The target is a carrier domain-containing protein from Alphaproteobacteria, and the sequence here may be just one domain of it. Its binding site is a mostly helical surface where exposed hydrophobic side chains sit among acidic ones.

Target sequence: MTTTLDRICANPLILDLLGAPEAKPDPSLKLVEDFHLDSLDMVELAMALEEEFQVEIPDEDWENAADMSLTQVAELVDRRVAVEQAKVAARAEAVKGR

The starting design, an 88-residue minibinder: SEEQKELIKRFKEMTRELIEIVKKRLKELEEEGIESEDTEEAKEFVKEAEEVLAEEDGESDEALEERIKTLMKVLRTLFRYKRALEAQ

The two are predicted to dock like this:
Amino acid sequence: MTTTLDRICANPLILDLLGAPEAKPDPSLKLVEDFHLDSLDMVELAMALEEEFQVEIPDEDWENAADMSLTQVAELVDRRVAVEQAKVAARAEAVKGR
Amino acid sequence: SEEQKELIKRFKEMTRELIEIVKKRLKELEEEGIESEDTEEAKEFVKEAEEVLAEEDGESDEALEERIKTLMKVLRTLFRYKRALEAQ
């Protein structure tokens, strides 16, 4: 079974941003402290995640980015996916009621 | 600082590339006769993004940092329009 974290760590654009194109990164490592992502890298990461998972991740979700690990990024993505799936379900129910 | 100036250069280059992608998609939709709230908003924002790119960067560390924050927001917004237009 493929987890959100597995998908993140398999995305070649994300691996390239992390400097780990040949090895699965340790998910407990931190974006800023351990992977040394700068502001543009963080934007590129956010964009790659939104594309991979077809979600929107609001800017306020990144307020604590300096302390975030890859595990926490996966948790963030899981929350945004759940929001998107709830929207799709609500639209499908509304269409049925028409 | 020199790091800030280099970062701004990188943000600007990516912003220019994304503007071109959004413009291309807008042209495709226009040729198909597709017009929506998303196409109207994206056209307006592309003009705003081009104006931001045309502005001077400033010299102080504070001005450069503010410039970086502005470019971050512009880039994220352009990307969201790109995705919205792709869903048309």

The binder's first and third helices face the target's L40, V43 and M47 and the carboxylates around them. Every structure and binding outcome here is a model's prediction, with nothing measured in an assay. Each step edits the parent sequence, meaning the best binder so far.

## Step 1: Positions 7 and 11

The first edits are L to Q at position 7 and F to Y at position 11, both in helix 1. L7 rests against the target's L40, and F11 against S39, L40 and V43. The variant scores far below the parent sequence, and the model cannot place it with confidence. Both edits bring polar groups to a hydrophobic contact, so either could be responsible.

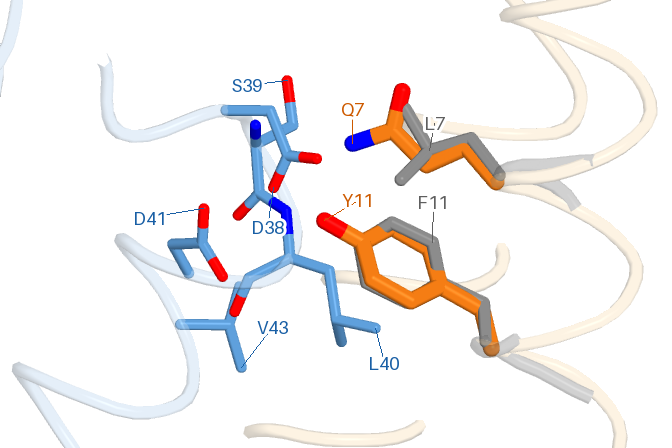
L to Q at position 7 and F to Y at position 11, laid onto the parent's pose near target S39, L40 and V43, with old side chains gray, new ones orange and target residues blue. Only one of the repeated predictions is pictured each time, with dashes for its possible hydrogen bonds; the text follows the consensus of the predictions, so the two can differ.

## Step 2: Positions 79 and 80

Helix 3 takes F to I at position 79 and R to I at position 80. F79 lies against the target's M47, while R80 forms salt bridges with E50, E56 and D59 and hydrogen bonds to the I57 backbone. The pair is predicted to impair binding severely, leaving no reliable pose. Isoleucine offers neither a ring nor a charge, though the two losses cannot be separated.

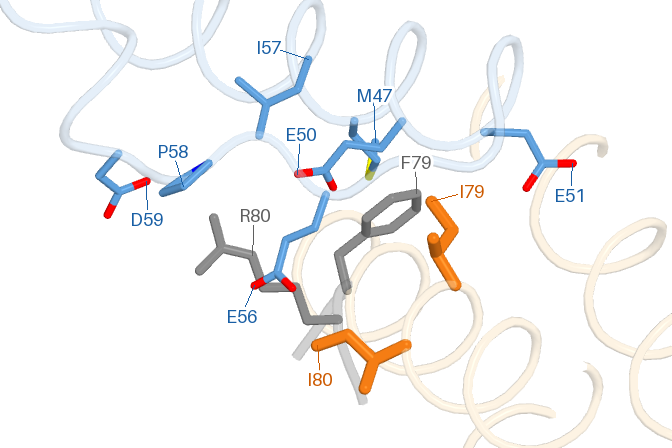
F to I at position 79 and R to I at position 80, near target M47, E50, E56 and D59.

## Step 3: Positions 7 and 79

Next come L to G at position 7 and F to Q at position 79, replacing residues that touch the target's L40 and M47, respectively. The modelled interface deteriorates sharply, and the binder's placement becomes uncertain. Removing hydrophobic surface from both helices probably costs too much, and glycine may also loosen helix 1.

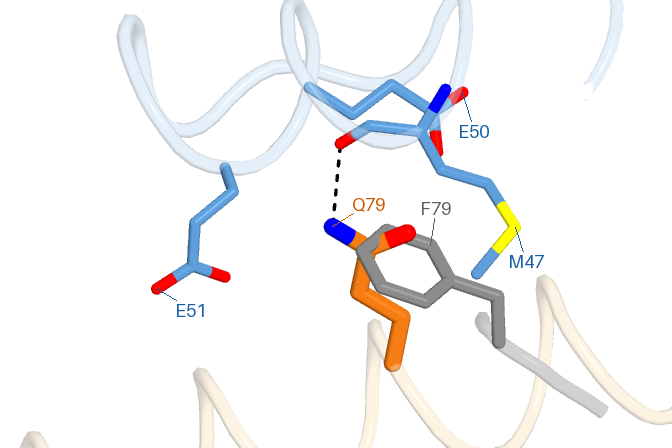
F to Q at position 79, near target M47, E50 and E51.

## Step 4: Position 7

A single edit, L to S at position 7, probes the contact with the target's L40. It scores below the parent sequence. S7 makes no lasting contact, and the binder's R76 slips off V43 and A46, although F79 and R83 now touch E51. Serine is probably too small and polar to cover L40.

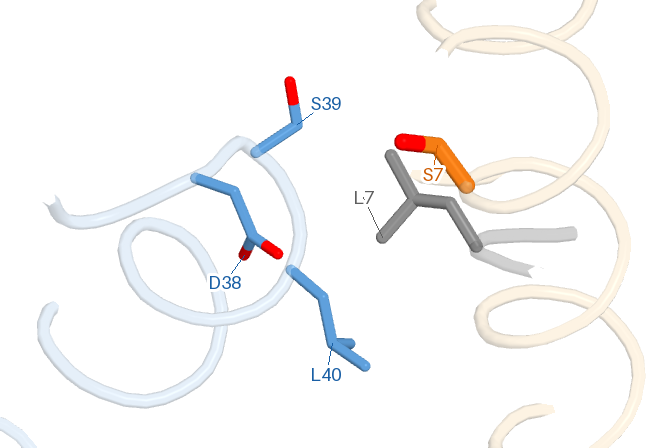
L to S at position 7, near target D38, S39 and L40.

## Step 5: Position 18

L to Y at position 18 changes a helix 1 residue that has no consistent contact with the target. The modelled interface improves, and this variant becomes the parent sequence. Y18 just grazes the target's M47, while the binder's R76 loses touch with A46. Aromatic rings pair well with methionine, which may help, but so light a contact is only a partial explanation.

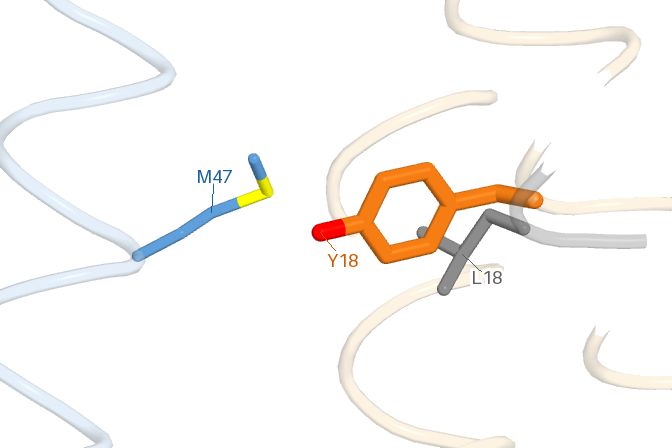
L to Y at position 18, beside target M47.

## Step 6: Positions 14 and 79

This step combines M to K at position 14 with F to H at position 79. M14 leans on the target's E44, and F79 on M47. Together the edits are predicted to improve binding, and both join Y18 in the parent sequence.

K14 forms a salt bridge with E44 and lies along L40. H79 keeps the M47 contact and adds a hydrogen bond to E51, whose salt bridge passes from the binder's R83 to K82. Both new residues seem suited to the border between hydrophobic and acidic surface, though neither can be credited alone.

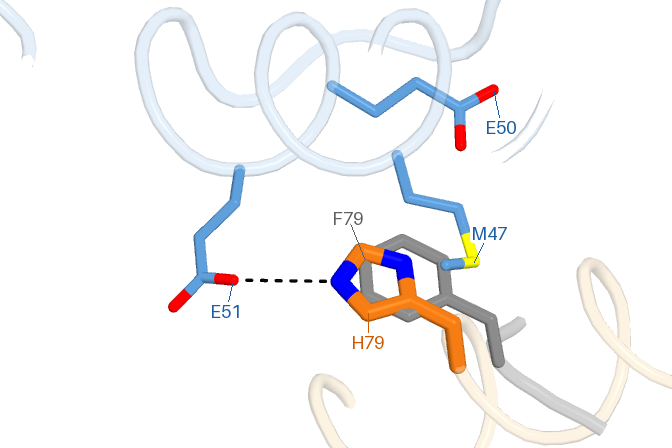
F to H at position 79, near target M47, E50 and E51.

## Step 7: Position 15

T to V at position 15 swaps a hydroxyl for a methyl on a residue with no regular target contact. The variant scores about level with the parent sequence, which stays in place. V15 makes no lasting contact either, the likely reason it matters so little.

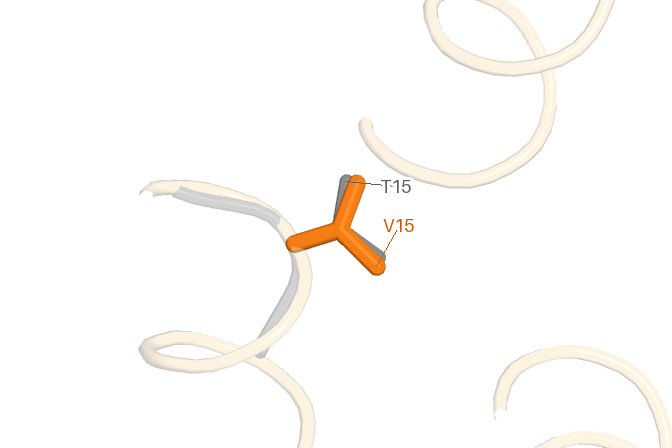
T to V at position 15, with no target residue close enough to draw.

## Step 8: Position 75

In helix 3, L75 sits against the target's V43 and M47. With L to W at position 75, the modelled interface deteriorates badly. W75 extends its contacts to L40 and E44, but the binder's R10 loses its salt bridge with D41. The large ring may crowd the center and disturb the fit around it.

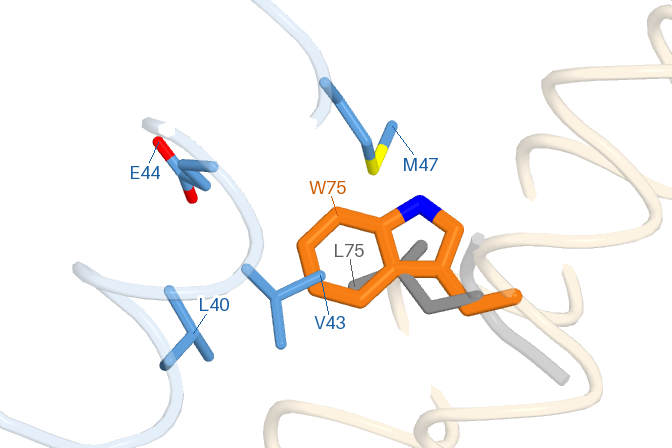
L to W at position 75, among target L40, V43, E44 and M47.

## Step 9: Position 72

M to R at position 72 puts a charge where methionine touches the target's V43. Predicted binding is essentially unchanged, and the edit is not kept. R72 still touches V43 and gains no salt bridge, so its hydrocarbon stem probably stands in for methionine.

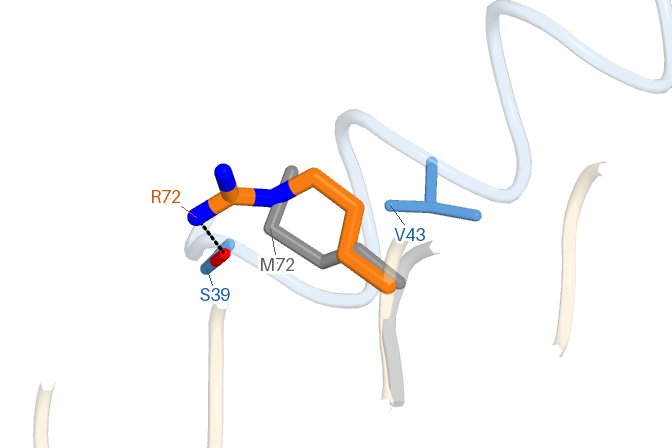
M to R at position 72, near target S39 and V43.

## Step 10: Positions 72 and 75

Here M to W at position 72 accompanies L to I at position 75. Both old residues touch the target's V43, and L75 also meets M47. The result is roughly a tie, so the parent sequence stands.

W72 spreads across S39, M42, V43 and W62 and hydrogen bonds to D59, while I75 keeps leucine's partners. The binder's H79 settles against E51, and R76 leaves V43. Gains and losses may cancel, but the contacts do not settle this.

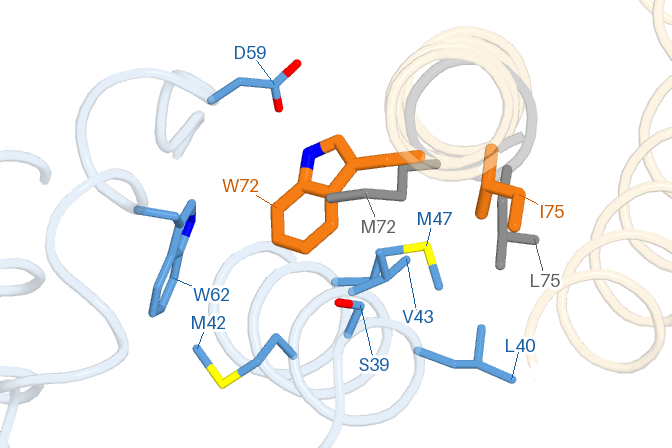
M to W at position 72 and L to I at position 75, near target M42, V43, M47, D59 and W62.

## Step 11: Position 79

H79 touches the target's M47 and hydrogen bonds to E51. The edit H to V at position 79 is predicted to impair binding greatly. V79 still meets M47 but cannot make the hydrogen bond, and the binder's K14 loses its bridge to E44, although R76 adds packing on D59. Since phenylalanine also supports a pose here, the missing ring may matter alongside the missing polar group.

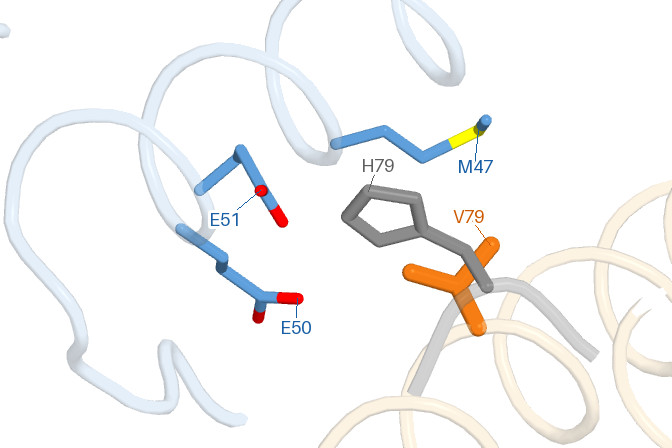
H to V at position 79, near target M47, E50 and E51.

## Step 12: Position 76

R to Q at position 76 replaces a residue that touches the target's V43, bridges to E50 and D59, and hydrogen bonds to the I57 backbone. The variant scores below the parent sequence. Q76 only brushes V43, A46, I57 and D59. Shorter and neutral, it appears unable to engage this acidic cluster.

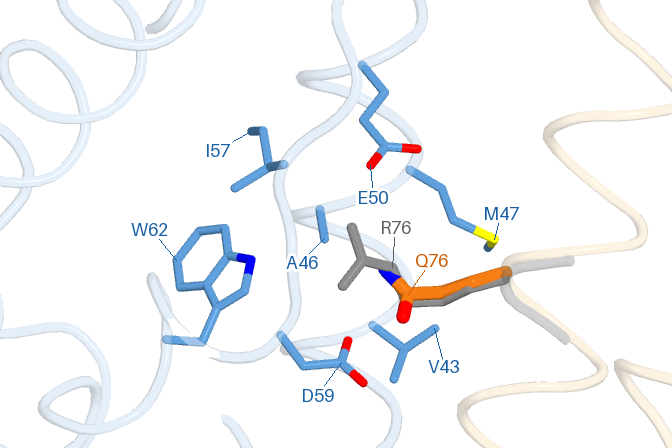
R to Q at position 76, near target V43, E50, I57 and D59.

## Step 13: Position 75

L to Y at position 75 alters the contact with the target's V43 and M47. The modelled interface deteriorates. Y75 also reaches L40 and hydrogen bonds to E44, but salt bridges disappear between the binder's R10 and D41 and between its K82 and E51. Crowding is again plausible, with the hydrogen bond perhaps making the cost smaller than tryptophan's.

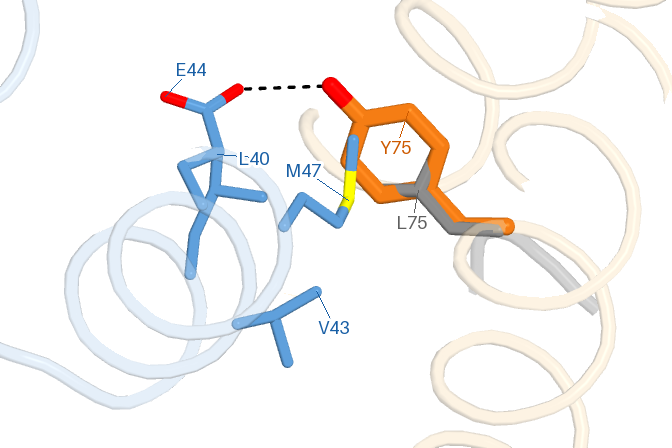
L to Y at position 75, among target L40, V43, E44 and M47.

## Step 14: Positions 11 and 80

The edits are F to K at position 11 and R to K at position 80. F11 covers the target's S39, L40 and V43, while R80 engages E50, E56 and the I57 backbone. This variant scores far below the parent sequence and has no dependable pose. Placing a charge on the hydrophobic patch looks the more disruptive change, but it is not tested alone.

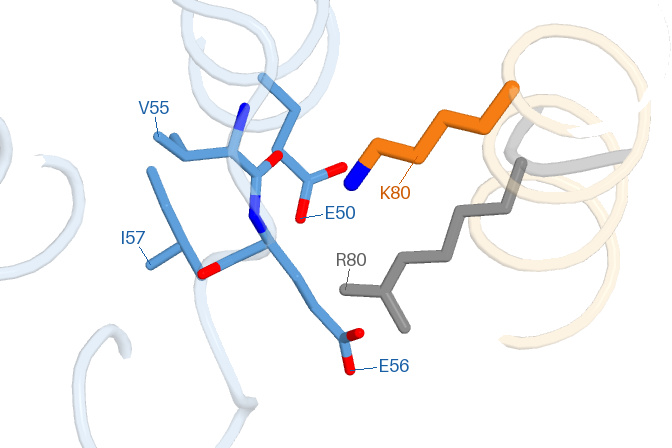
R to K at position 80, laid onto the parent's pose near target E50, E56 and I57.

## Step 15: Positions 10 and 14

Helix 1 takes R to K at position 10 and K to Y at position 14. Both old residues touch the target's L40, with R10 bridging to D38 and D41, and K14 to E44. Predicted binding is heavily impaired. K10 retains only L40, while Y14 lies against L40 and E44 and hydrogen bonds to the latter. The salt bridges lost at both positions are the likely cause.

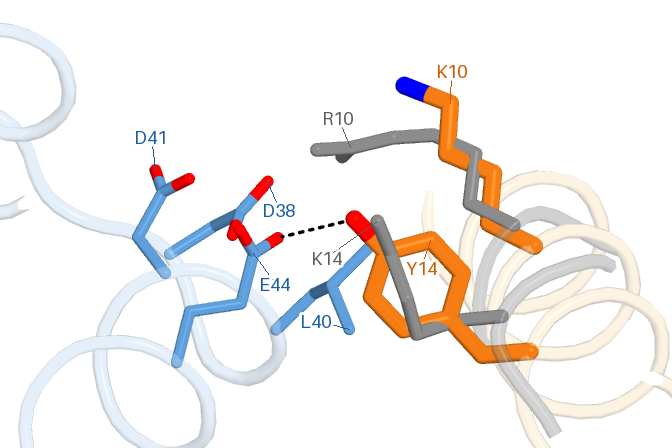
R to K at position 10 and K to Y at position 14, near target D38, L40, D41 and E44.

## Step 16: Position 75

L to F at position 75 keeps the residue facing the target's V43 and M47 hydrophobic. It scores far below the parent sequence. Like the other aromatics, F75 adds contacts with L40 and E44, but this time no salt bridge is lost. That points to the ring's bulk or shape as the shared problem.

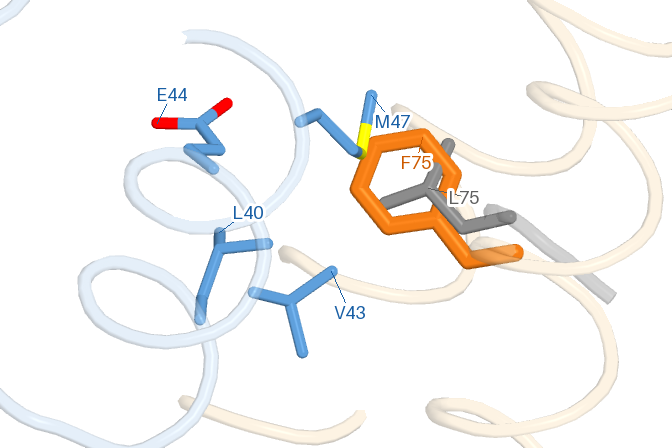
L to F at position 75, among target L40, V43, E44 and M47.

## Step 17: Positions 10 and 76

R to H at position 10 comes with R to K at position 76. R10 touches the target's L40 and pairs with D38 and D41, while R76 engages V43, E50, D59 and the I57 backbone. The modelled interface deteriorates. H10 merely skims L40, and K76 keeps only V43 and D59, though the binder's R83 picks up Q54. Arginine's broad charged tip probably joins neighboring acids better than either replacement.

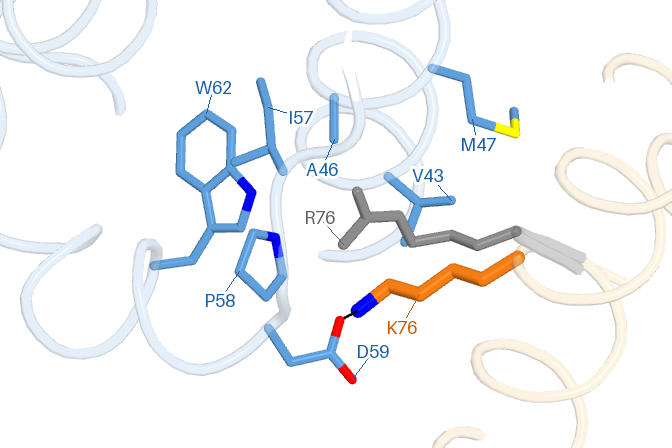
R to K at position 76, near target V43, I57 and D59.

## Step 18: Positions 11 and 83

This step pairs F to Y at position 11 with R to N at position 83. F11 rests on the target's S39, L40 and V43, and R83 on E50. The combination is predicted to impair binding. Y11 keeps its packing and hydrogen bonds to the side chain and backbone of S39, while N83 has only a faint contact with E51. Either burying a hydroxyl or removing a positive charge near these acids could outweigh the new bonds.

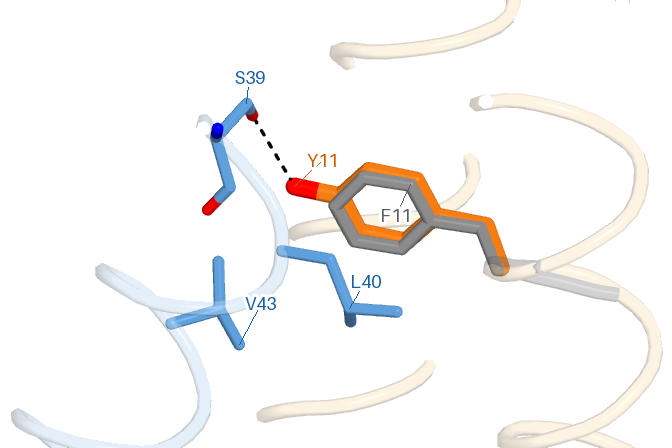
F to Y at position 11, near target S39, L40 and V43.

## Step 19: Position 80

R to F at position 80 replaces a residue that bridges to the target's E50 and E56 and hydrogen bonds to the I57 backbone. The variant scores about the same as the parent sequence and is not adopted. F80 hardly reaches E56, while the binder's H79 gains a hydrogen bond to E50. That bond may compensate, or the arginine's salt bridges may be worth less than they appear.

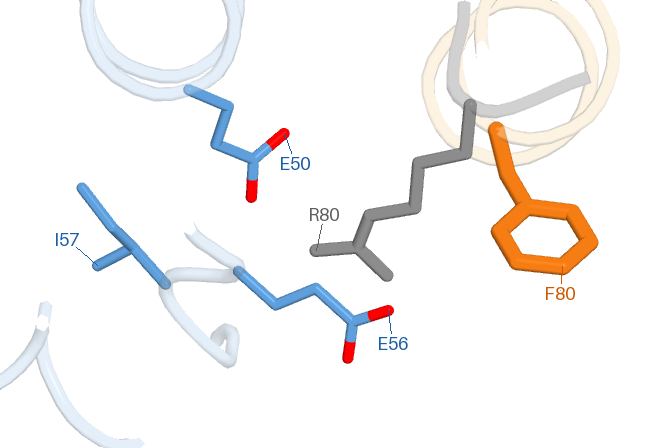
R to F at position 80, near target E50, E56 and I57.

## What this target wants

The best design comes from step 6 and carries Y18, K14 and H79. It scores far above the starting design, with a confidently predicted interface.

Final sequence: SEEQKELIKRFKEKTREYIEIVKKRLKELEEEGIESEDTEEAKEFVKEAEEVLAEEDGESDEALEERIKTLMKVLRTLHRYKRALEAQ

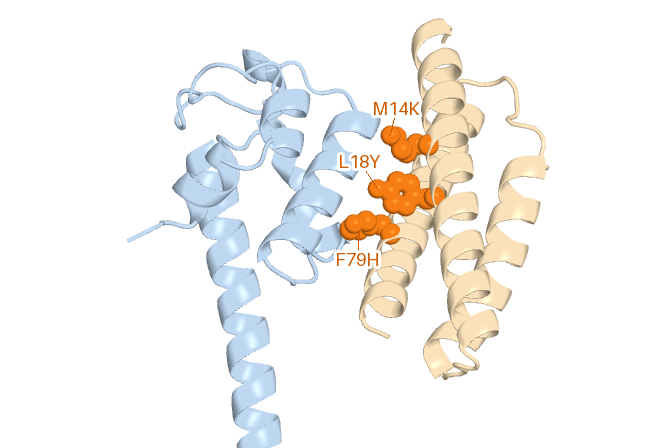
The final complex, with the target pale blue, the binder pale orange and side chains that differ from the start as orange spheres.

The predictions favor a snug hydrophobic center over the target's L40, V43 and M47. On the binder, that means F11, an aliphatic residue at 75, and Y18 beside M47. Leucine is also preferred to serine at 7, although it is not a steady contact in the final model.

Around that center, they favor side chains that pair with the target's acids: R10 for D38 and D41, K14 for E44, R76 for E50 and D59, and H79 for E51 as well as M47. The evidence is most direct at 76 and 79, since 10 and 14 change only in paired edits. Positions 15, 72 and 80 tolerate some substitutions with little predicted effect.

The changes to avoid, by these predictions, are aromatic rings at 75, valine at 79, a shorter neutral residue at 76 and, less certainly, polar or charged replacements for F11. Extra contacts alone are a poor guide, as every aromatic tried at 75 touches more of the target and scores below leucine.